# Side-chain choices in a nanobody against a Nonomuraea luciferase family protein

Target, a Nonomuraea luciferase family protein or one domain of it: MASPQSASLERRASSLGQAVRHLQSWPSLTLIPTAAGAVFTSDGHEIVRLTGRSTARLHLTGPVIERLENALNACTHLDPESERGWVAISVETPLDLELFLALVSVAIKANDR

Starting nanobody: QVQLVESGGGLVQAGGSLRLSCAASGSISSISIMGWYRQAPGKQREVVATSIKEIGDVYADSVKGRFTISRDNDKNTVDLQMNNLKPEDTADYYCRANVETSRRTSETYWGQGTQVTVSS

Backbone model:
Amino acid sequence: MASPQSASLERRASSLGQAVRHLQSWPSLTLIPTAAGAVFTSDGHEIVRLTGRSTARLHLTGPVIERLENALNACTHLDPESERGWVAISVETPLDLELFLALVSVAIKANDR
Amino acid sequence: QVQLVESGGGLVQAGGSLRLSCAASGSISSISIMGWYRQAPGKQREVVATSIKEIGDVYADSVKGRFTISRDNDKNTVDLQMNNLKPEDTADYYCRANVETSRRTSETYWGQGTQVTVSS
């Protein structure tokens, strides 16, 4: 079966790019350029680090990671980070996009203490 | 391995415009992030704008609405259109590129800088 490769040559935002557009409309988040790329902050707390085209880093915090360990382990494209409280997440599909947005909401609340 | 060459700096009156250009050359497979930094005399270097491939462009608050970053992924170039220039935009402007080497690592490359002077 031939795929629609000709349509895929059109410039389309990646799934992470679409997620970033959603996040830019969230009043609690501010997008700031950084040396490594960009970061979304909430009340001065870094929430999402953007350092590549398909992978983002998310500040879930230690307690949230512990509480959600089984659910996070079941997710594809999630990797632990050496920096405590952070996870890397690949956002490549529409389902990844939906999961990512949900996790950003969790991260905002976790950092709002 | 990768070299960045900036051009387009110079002297301009307040309210004027300049376009900076940065071209990457050398042994590169893909550059995911390109952007511009600046450093004014006696001040710390700051990020002006960053273009992240397939994600978007991000600007410092001080330049939003006046500066536009544009990227050509086929030529590995990034330009900075600077409009309505102000004396506080006077600085050395540096191009930067980040190349992802793995999911968690990248290499950073810097240009030599191009000077922009905005006279009142």
């Amino acid at each position: 079966m031939a795929s629609p490769q000709s349509a895929s040559l059109e410039r389309r935002a990646s799934s992470l790019g679409q997620a970033v557009r959603h996040l830019q409309s969230w009043p609690s988040l501010t997008l700031i350029p950084t040396a490594a790329g960009a970061v979304f902050t909430s009340d001065g707390h870094e929430i999402v680090r953007l350092t590549g085209r398909s992978t983002a880093r998310l500040h879930l915090t230690g307690p949230v990671i512990e509480r959600l360990e089984n659910a996070l382990n079941a997710c594809t494209h999630l990797d632990p980070e050496s920096e405590r409280g952070w996870v890397a997440i690949s956002v490549e599909t529409p389902l990844d996009l939906e999961l990512f947005l949900a996790l950003v909401s969790v991260a905002i609340k976790a950092n709002d203490r | 391995q990768v070299q960045l060459v900036e051009s387009g700096g110079g002297l301009v009156q307040a309210g004027g415009s300049l376009r900076l250009s940065c071209a990457a050359s050398g042994s590169i497979s893909s550059i995911s992030i390109m952007g511009w930094y600046r450093q004014a005399p006696g001040k710390q270097r700051e990020v002006v704008a960053t273009s992240i491939k397939e994600i978007g462009d991000v600007y410092a608050d001080s330049v939003k609405g006046r500066f536009t970053i544009s990227r050509d992924n086929d030529k590995n170039t990034v330009d900075l259109q600077m409009n309505n220039l102000k004396p506080e935009d006077t600085a050395d402007y540096y191009c930067r590129a980040n190349v992802e080497t793995s999911r968690r690592t990248s290499e950073t490359y810097w240009g030599q800088g191009t000077q922009v002077t905005v006279s009142s």

The site includes target residues L31 to A38, a stretch of hydrophobic and small side chains, along with helical L16 and V20 and a loop carrying T51 and R53. The nanobody meets it through its binding loops (CDRs) and framework. Numbering is sequential along each chain, not by an antibody scheme. Every structure and binding outcome here comes from computation rather than experiment.

## K53P

Nanobody K53, in CDR2, lies near the similarly positive target R53. With proline, predicted affinity decreases, and the starting design remains the current lead. No reliable pose emerges; proline may distort the loop.

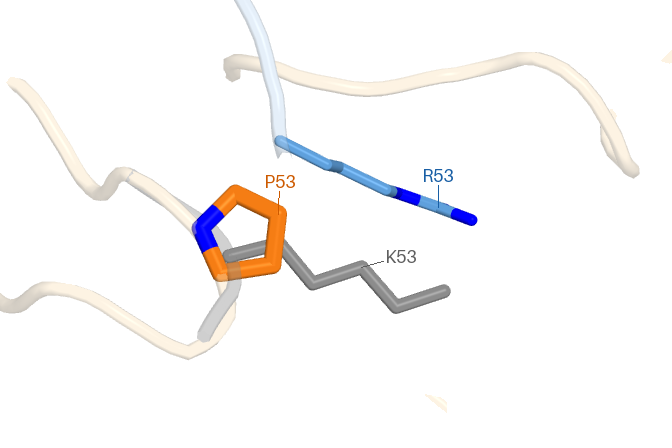
K53P near target R53, with the old side chain gray, the new one orange and target residues blue. Dashes in these pictures mark polar contacts in a single prediction; the text counts only contacts that most of the models share.

## R96L

In CDR3, R96 rests against target A35 and hydrogen-bonds to its backbone. Leucine is predicted to strengthen binding greatly, and this candidate becomes the current lead. L96 still packs there without the hydrogen bond, while nanobody E100 gains a salt bridge to target R53. A nonpolar side chain probably costs less to bury beside alanine than a charged one.

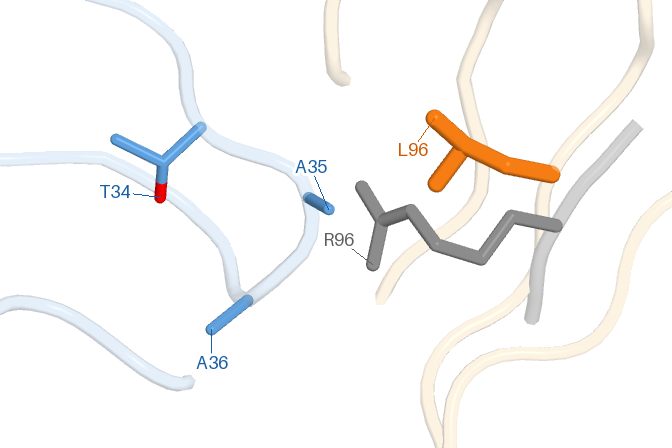
R96L beside target T34, A35 and A36.

## T50I

T50, in CDR2, touches target P33 and hydrogen-bonds to the backbone of target G37. Predicted affinity decreases sharply with isoleucine, which is dropped. The pose is uncertain, but a bulkier group without a hydroxyl plausibly suits this backbone poorly.

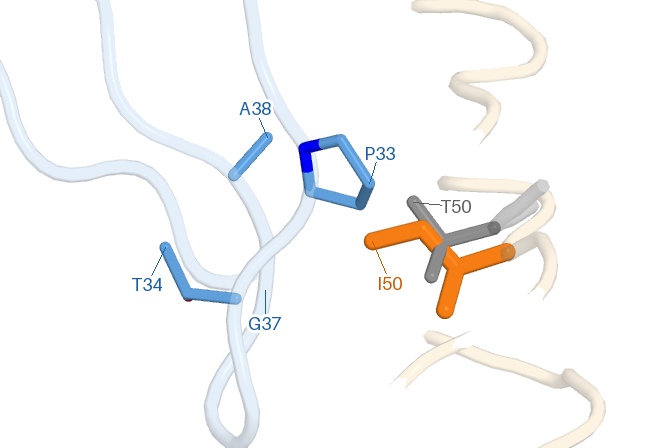
T50I with target P33, T34, G37 and A38.

## I55A/R103Q

CDR2's I55 contacts target L16, V20 and G52, while CDR3's R103 makes a backbone hydrogen bond to target R57. The pair is predicted to weaken binding greatly and is discarded. A55 only grazes the target, and Q103 bonds to target R53 instead. Lost hydrophobic packing is a likely cause, though neither substitution is isolated.

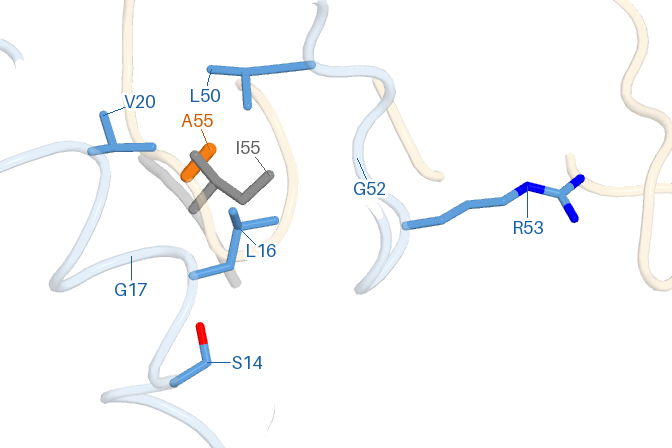
I55A among target L16, G17, V20 and L50.

## I33L

I33, in CDR1, lies against target G37 and T51. Leucine leaves predicted affinity about the same, so the current lead stands. L33 keeps only the target G37 contact, suggesting that exact shape matters little here.

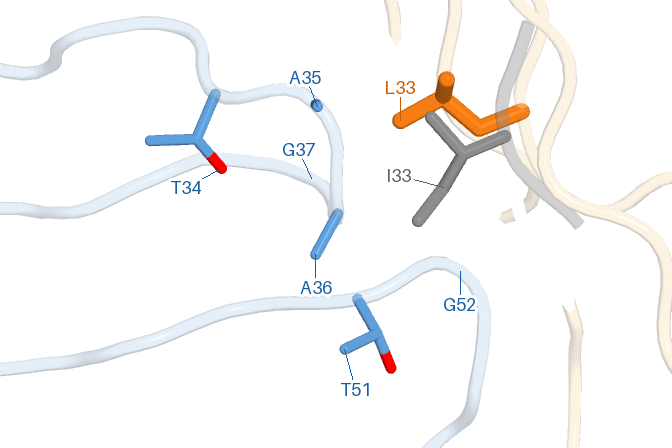
I33L near target G37 and T51.

## T50N

Asparagine replaces nanobody T50, which meets target P33 and the G37 backbone. Predicted binding is essentially unchanged, and threonine stays. N50 hydrogen-bonds to the backbone of target T34 and G37. Set beside isoleucine, this suggests the position needs a polar group.

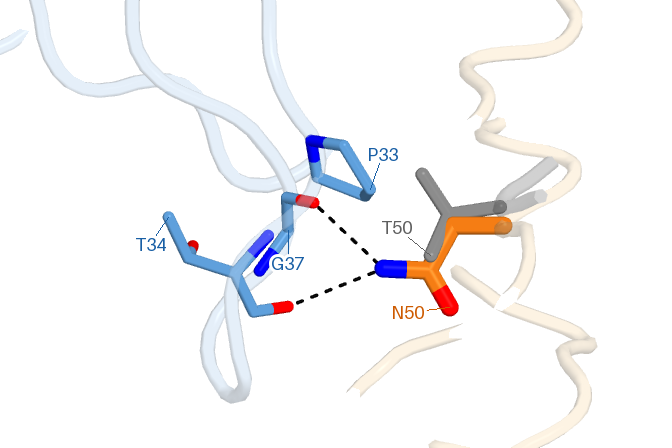
T50N with target P33, T34 and G37.

## R104E/T108I

In CDR3, R104 contacts target P80, E81 and S82, forming a salt bridge with E81; nanobody T108 brushes target A35. Predicted affinity decreases steeply, and neither substitution is kept. E104 merely skims target R53, and I108 remains peripheral. Reversing a charge near glutamate may be responsible, but the effects cannot be separated.

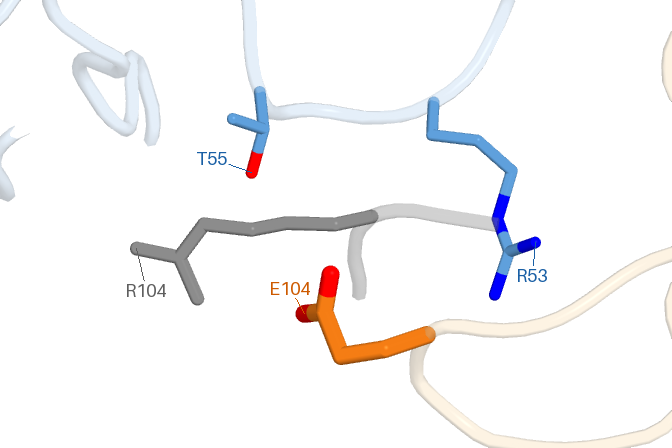
R104E near target R53 and T55, with the old binder laid onto the new pose.

## I55V/E100S

Nanobody I55 sits against target L16, V20 and G52, and CDR3's E100 forms a salt bridge with target R53. Together the substitutions increase predicted affinity, and both enter the current lead. V55 contacts target L16, G17, V20 and R53, while S100 has no lasting partner. Valine may fit the helix better, although the credit belongs to the pair.

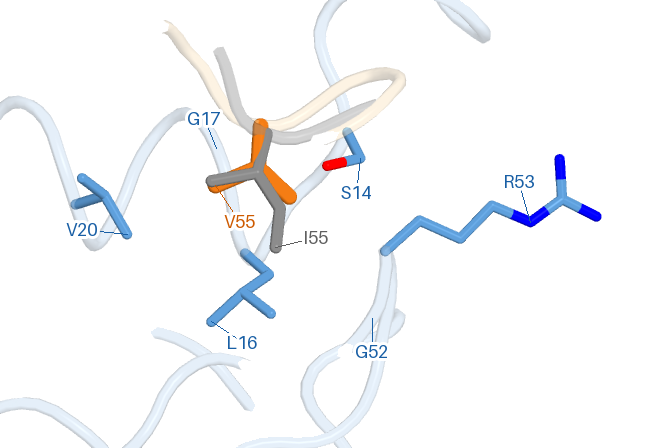
I55V among target L16, G17, V20 and R53.

## L96R

Nanobody L96, resting on target A35, reverts to arginine. This is predicted to weaken binding greatly, so leucine stays. R96 regains its hydrogen bond to the target A35 backbone, which apparently cannot repay the cost of burying a charge.

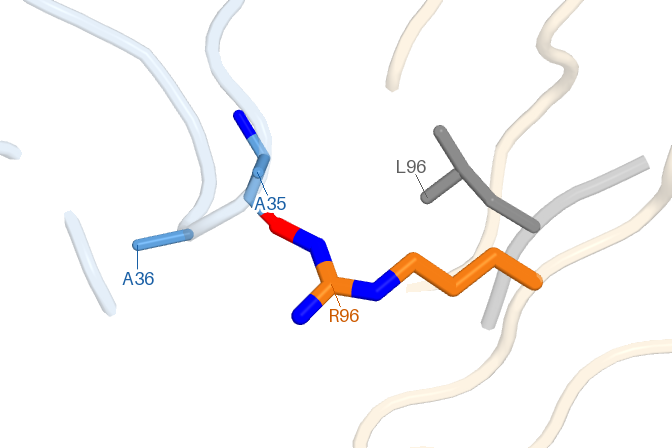
L96R beside target A35 and A36.

## E54D/L96R

CDR2's E54 has a backbone hydrogen bond to target S14 and both packs and pairs its charge with target R53; nanobody L96 touches target A35. A large decrease in predicted affinity rules this candidate out. D54 keeps the salt bridge and hydrogen bonding but loses the packing, and R96 again bonds to target A35. Arginine alone produces a large loss, so aspartate's effect is unclear.

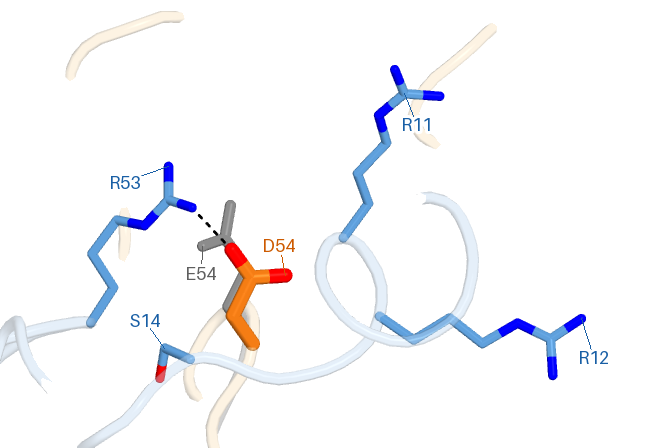
E54D with target R12, S14 and R53.

## K53Y

Nanobody K53 now only just reaches target R53. With tyrosine, predicted affinity holds steady, and lysine is retained. The ring lies against target R53, but this added contact seems to contribute little.

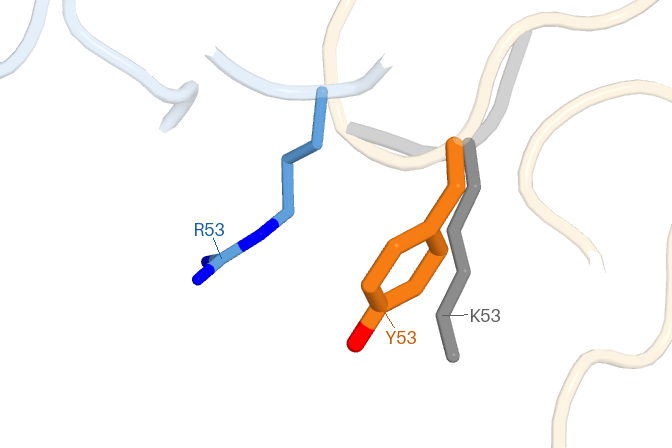
K53Y beside target R53.

## V58L/R103P

V58, in CDR2, nestles among target L31, I32, P33 and A38; nanobody R103 now lacks a stable contact. Predicted affinity decreases greatly, and the pair is rejected. The pose shifts: L58 keeps only target L31 and P33, P103 stays unengaged, and nanobody T50 loses its hydrogen bond. Leucine's bulk, proline's rigidity or both could be responsible.

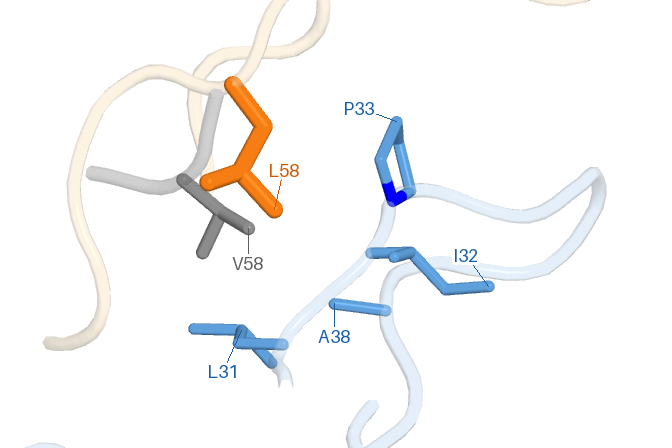
V58L with target L31, I32, P33 and A38.

## I33S

Serine replaces nanobody I33, which contacts target G37 and T51. There is no appreciable change in predicted binding, so isoleucine remains. S33 hydrogen-bonds to the target A36 backbone, perhaps offsetting the lost packing.

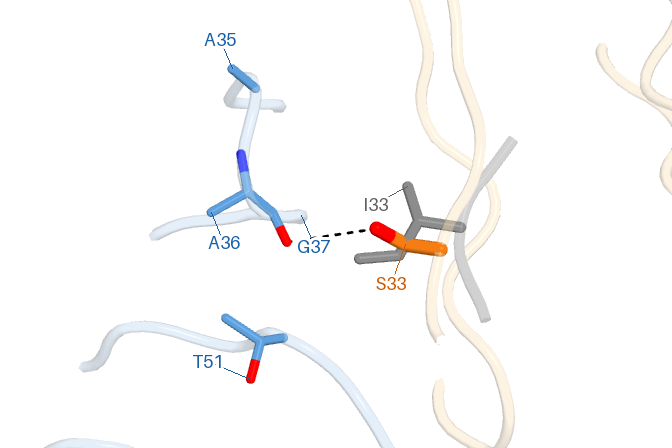
I33S near target A36, G37 and T51.

## G56A

G56, in CDR2, has no consistent target contact. Alanine is predicted to strengthen binding and joins the current lead. A56 only brushes target V20, so contacts hardly explain the gain. Replacing flexible glycine may steady the loop.

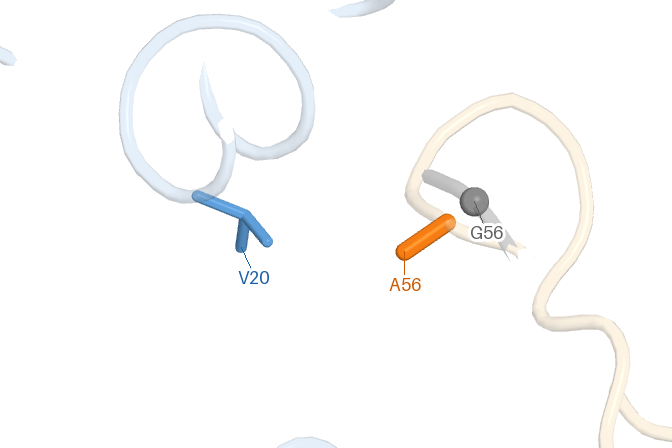
G56A near target V20.

## I52N

CDR2's I52 presses against target G37, L50 and G52. Asparagine decreases predicted affinity and is not kept. N52 hydrogen-bonds to the target G52 backbone, probably a poor exchange for the nonpolar packing.

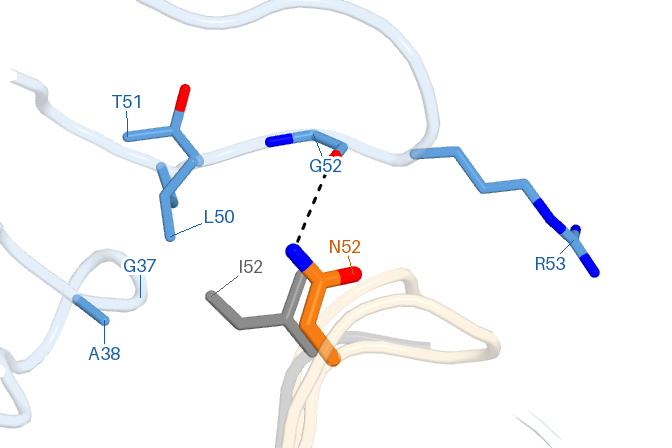
I52N among target G37, L50 and G52.

## V58L/Y59V

Nanobody V58 contacts target L31, I32, P33 and A38, while its CDR2 neighbor Y59 lightly touches target L31 and P33. The candidate is predicted to weaken binding, leaving the current lead in place. L58 keeps the same partners and V59 grazes target P33, so the contacts offer no clear explanation.

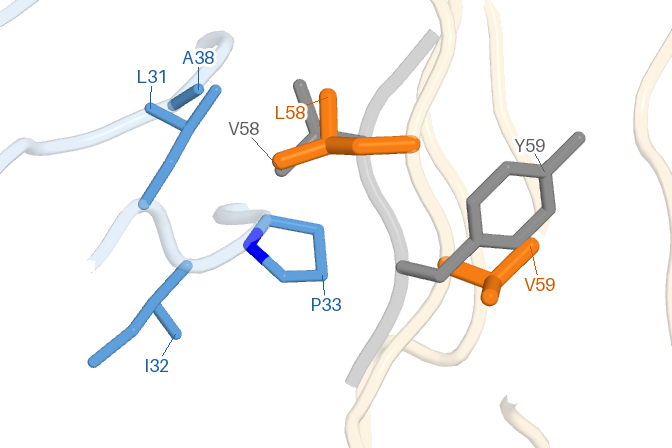
V58L/Y59V with target L31, I32, P33 and A38.

## What this target wants

The best design carries I55V/G56A/R96L/E100S, with a confidently modelled interface and predicted affinity far above the start.

Final nanobody: QVQLVESGGGLVQAGGSLRLSCAASGSISSISIMGWYRQAPGKQREVVATSIKEVADVYADSVKGRFTISRDNDKNTVDLQMNNLKPEDTADYYCLANVSTSRRTSETYWGQGTQVTVSS

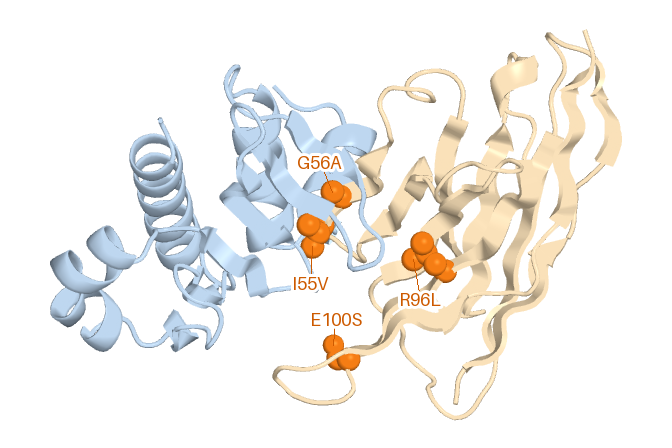
The final complex, with the target pale blue, the binder pale orange and side chains that differ from the start as orange spheres.

The predictions favor an interface carried by CDR2, supported by framework V47 and CDR3's L96. The clearest preference is leucine over arginine at nanobody position 96, against target A35. Hydrophobic side chains suit nanobody 52 near target L50, 55 on the target helix, and 58 around target L31 to P33. Nanobody 50 favors a small hydrogen-bonding side chain, acidic 54 complements target R53, and 56 prefers alanine to glycine. Nanobody 33 is tolerant.

The predictions argue against isoleucine at nanobody 50, asparagine at 52 and proline at 53. Alanine at 55, leucine at 58 and glutamate at 104 also merit caution, though each appears only alongside another substitution.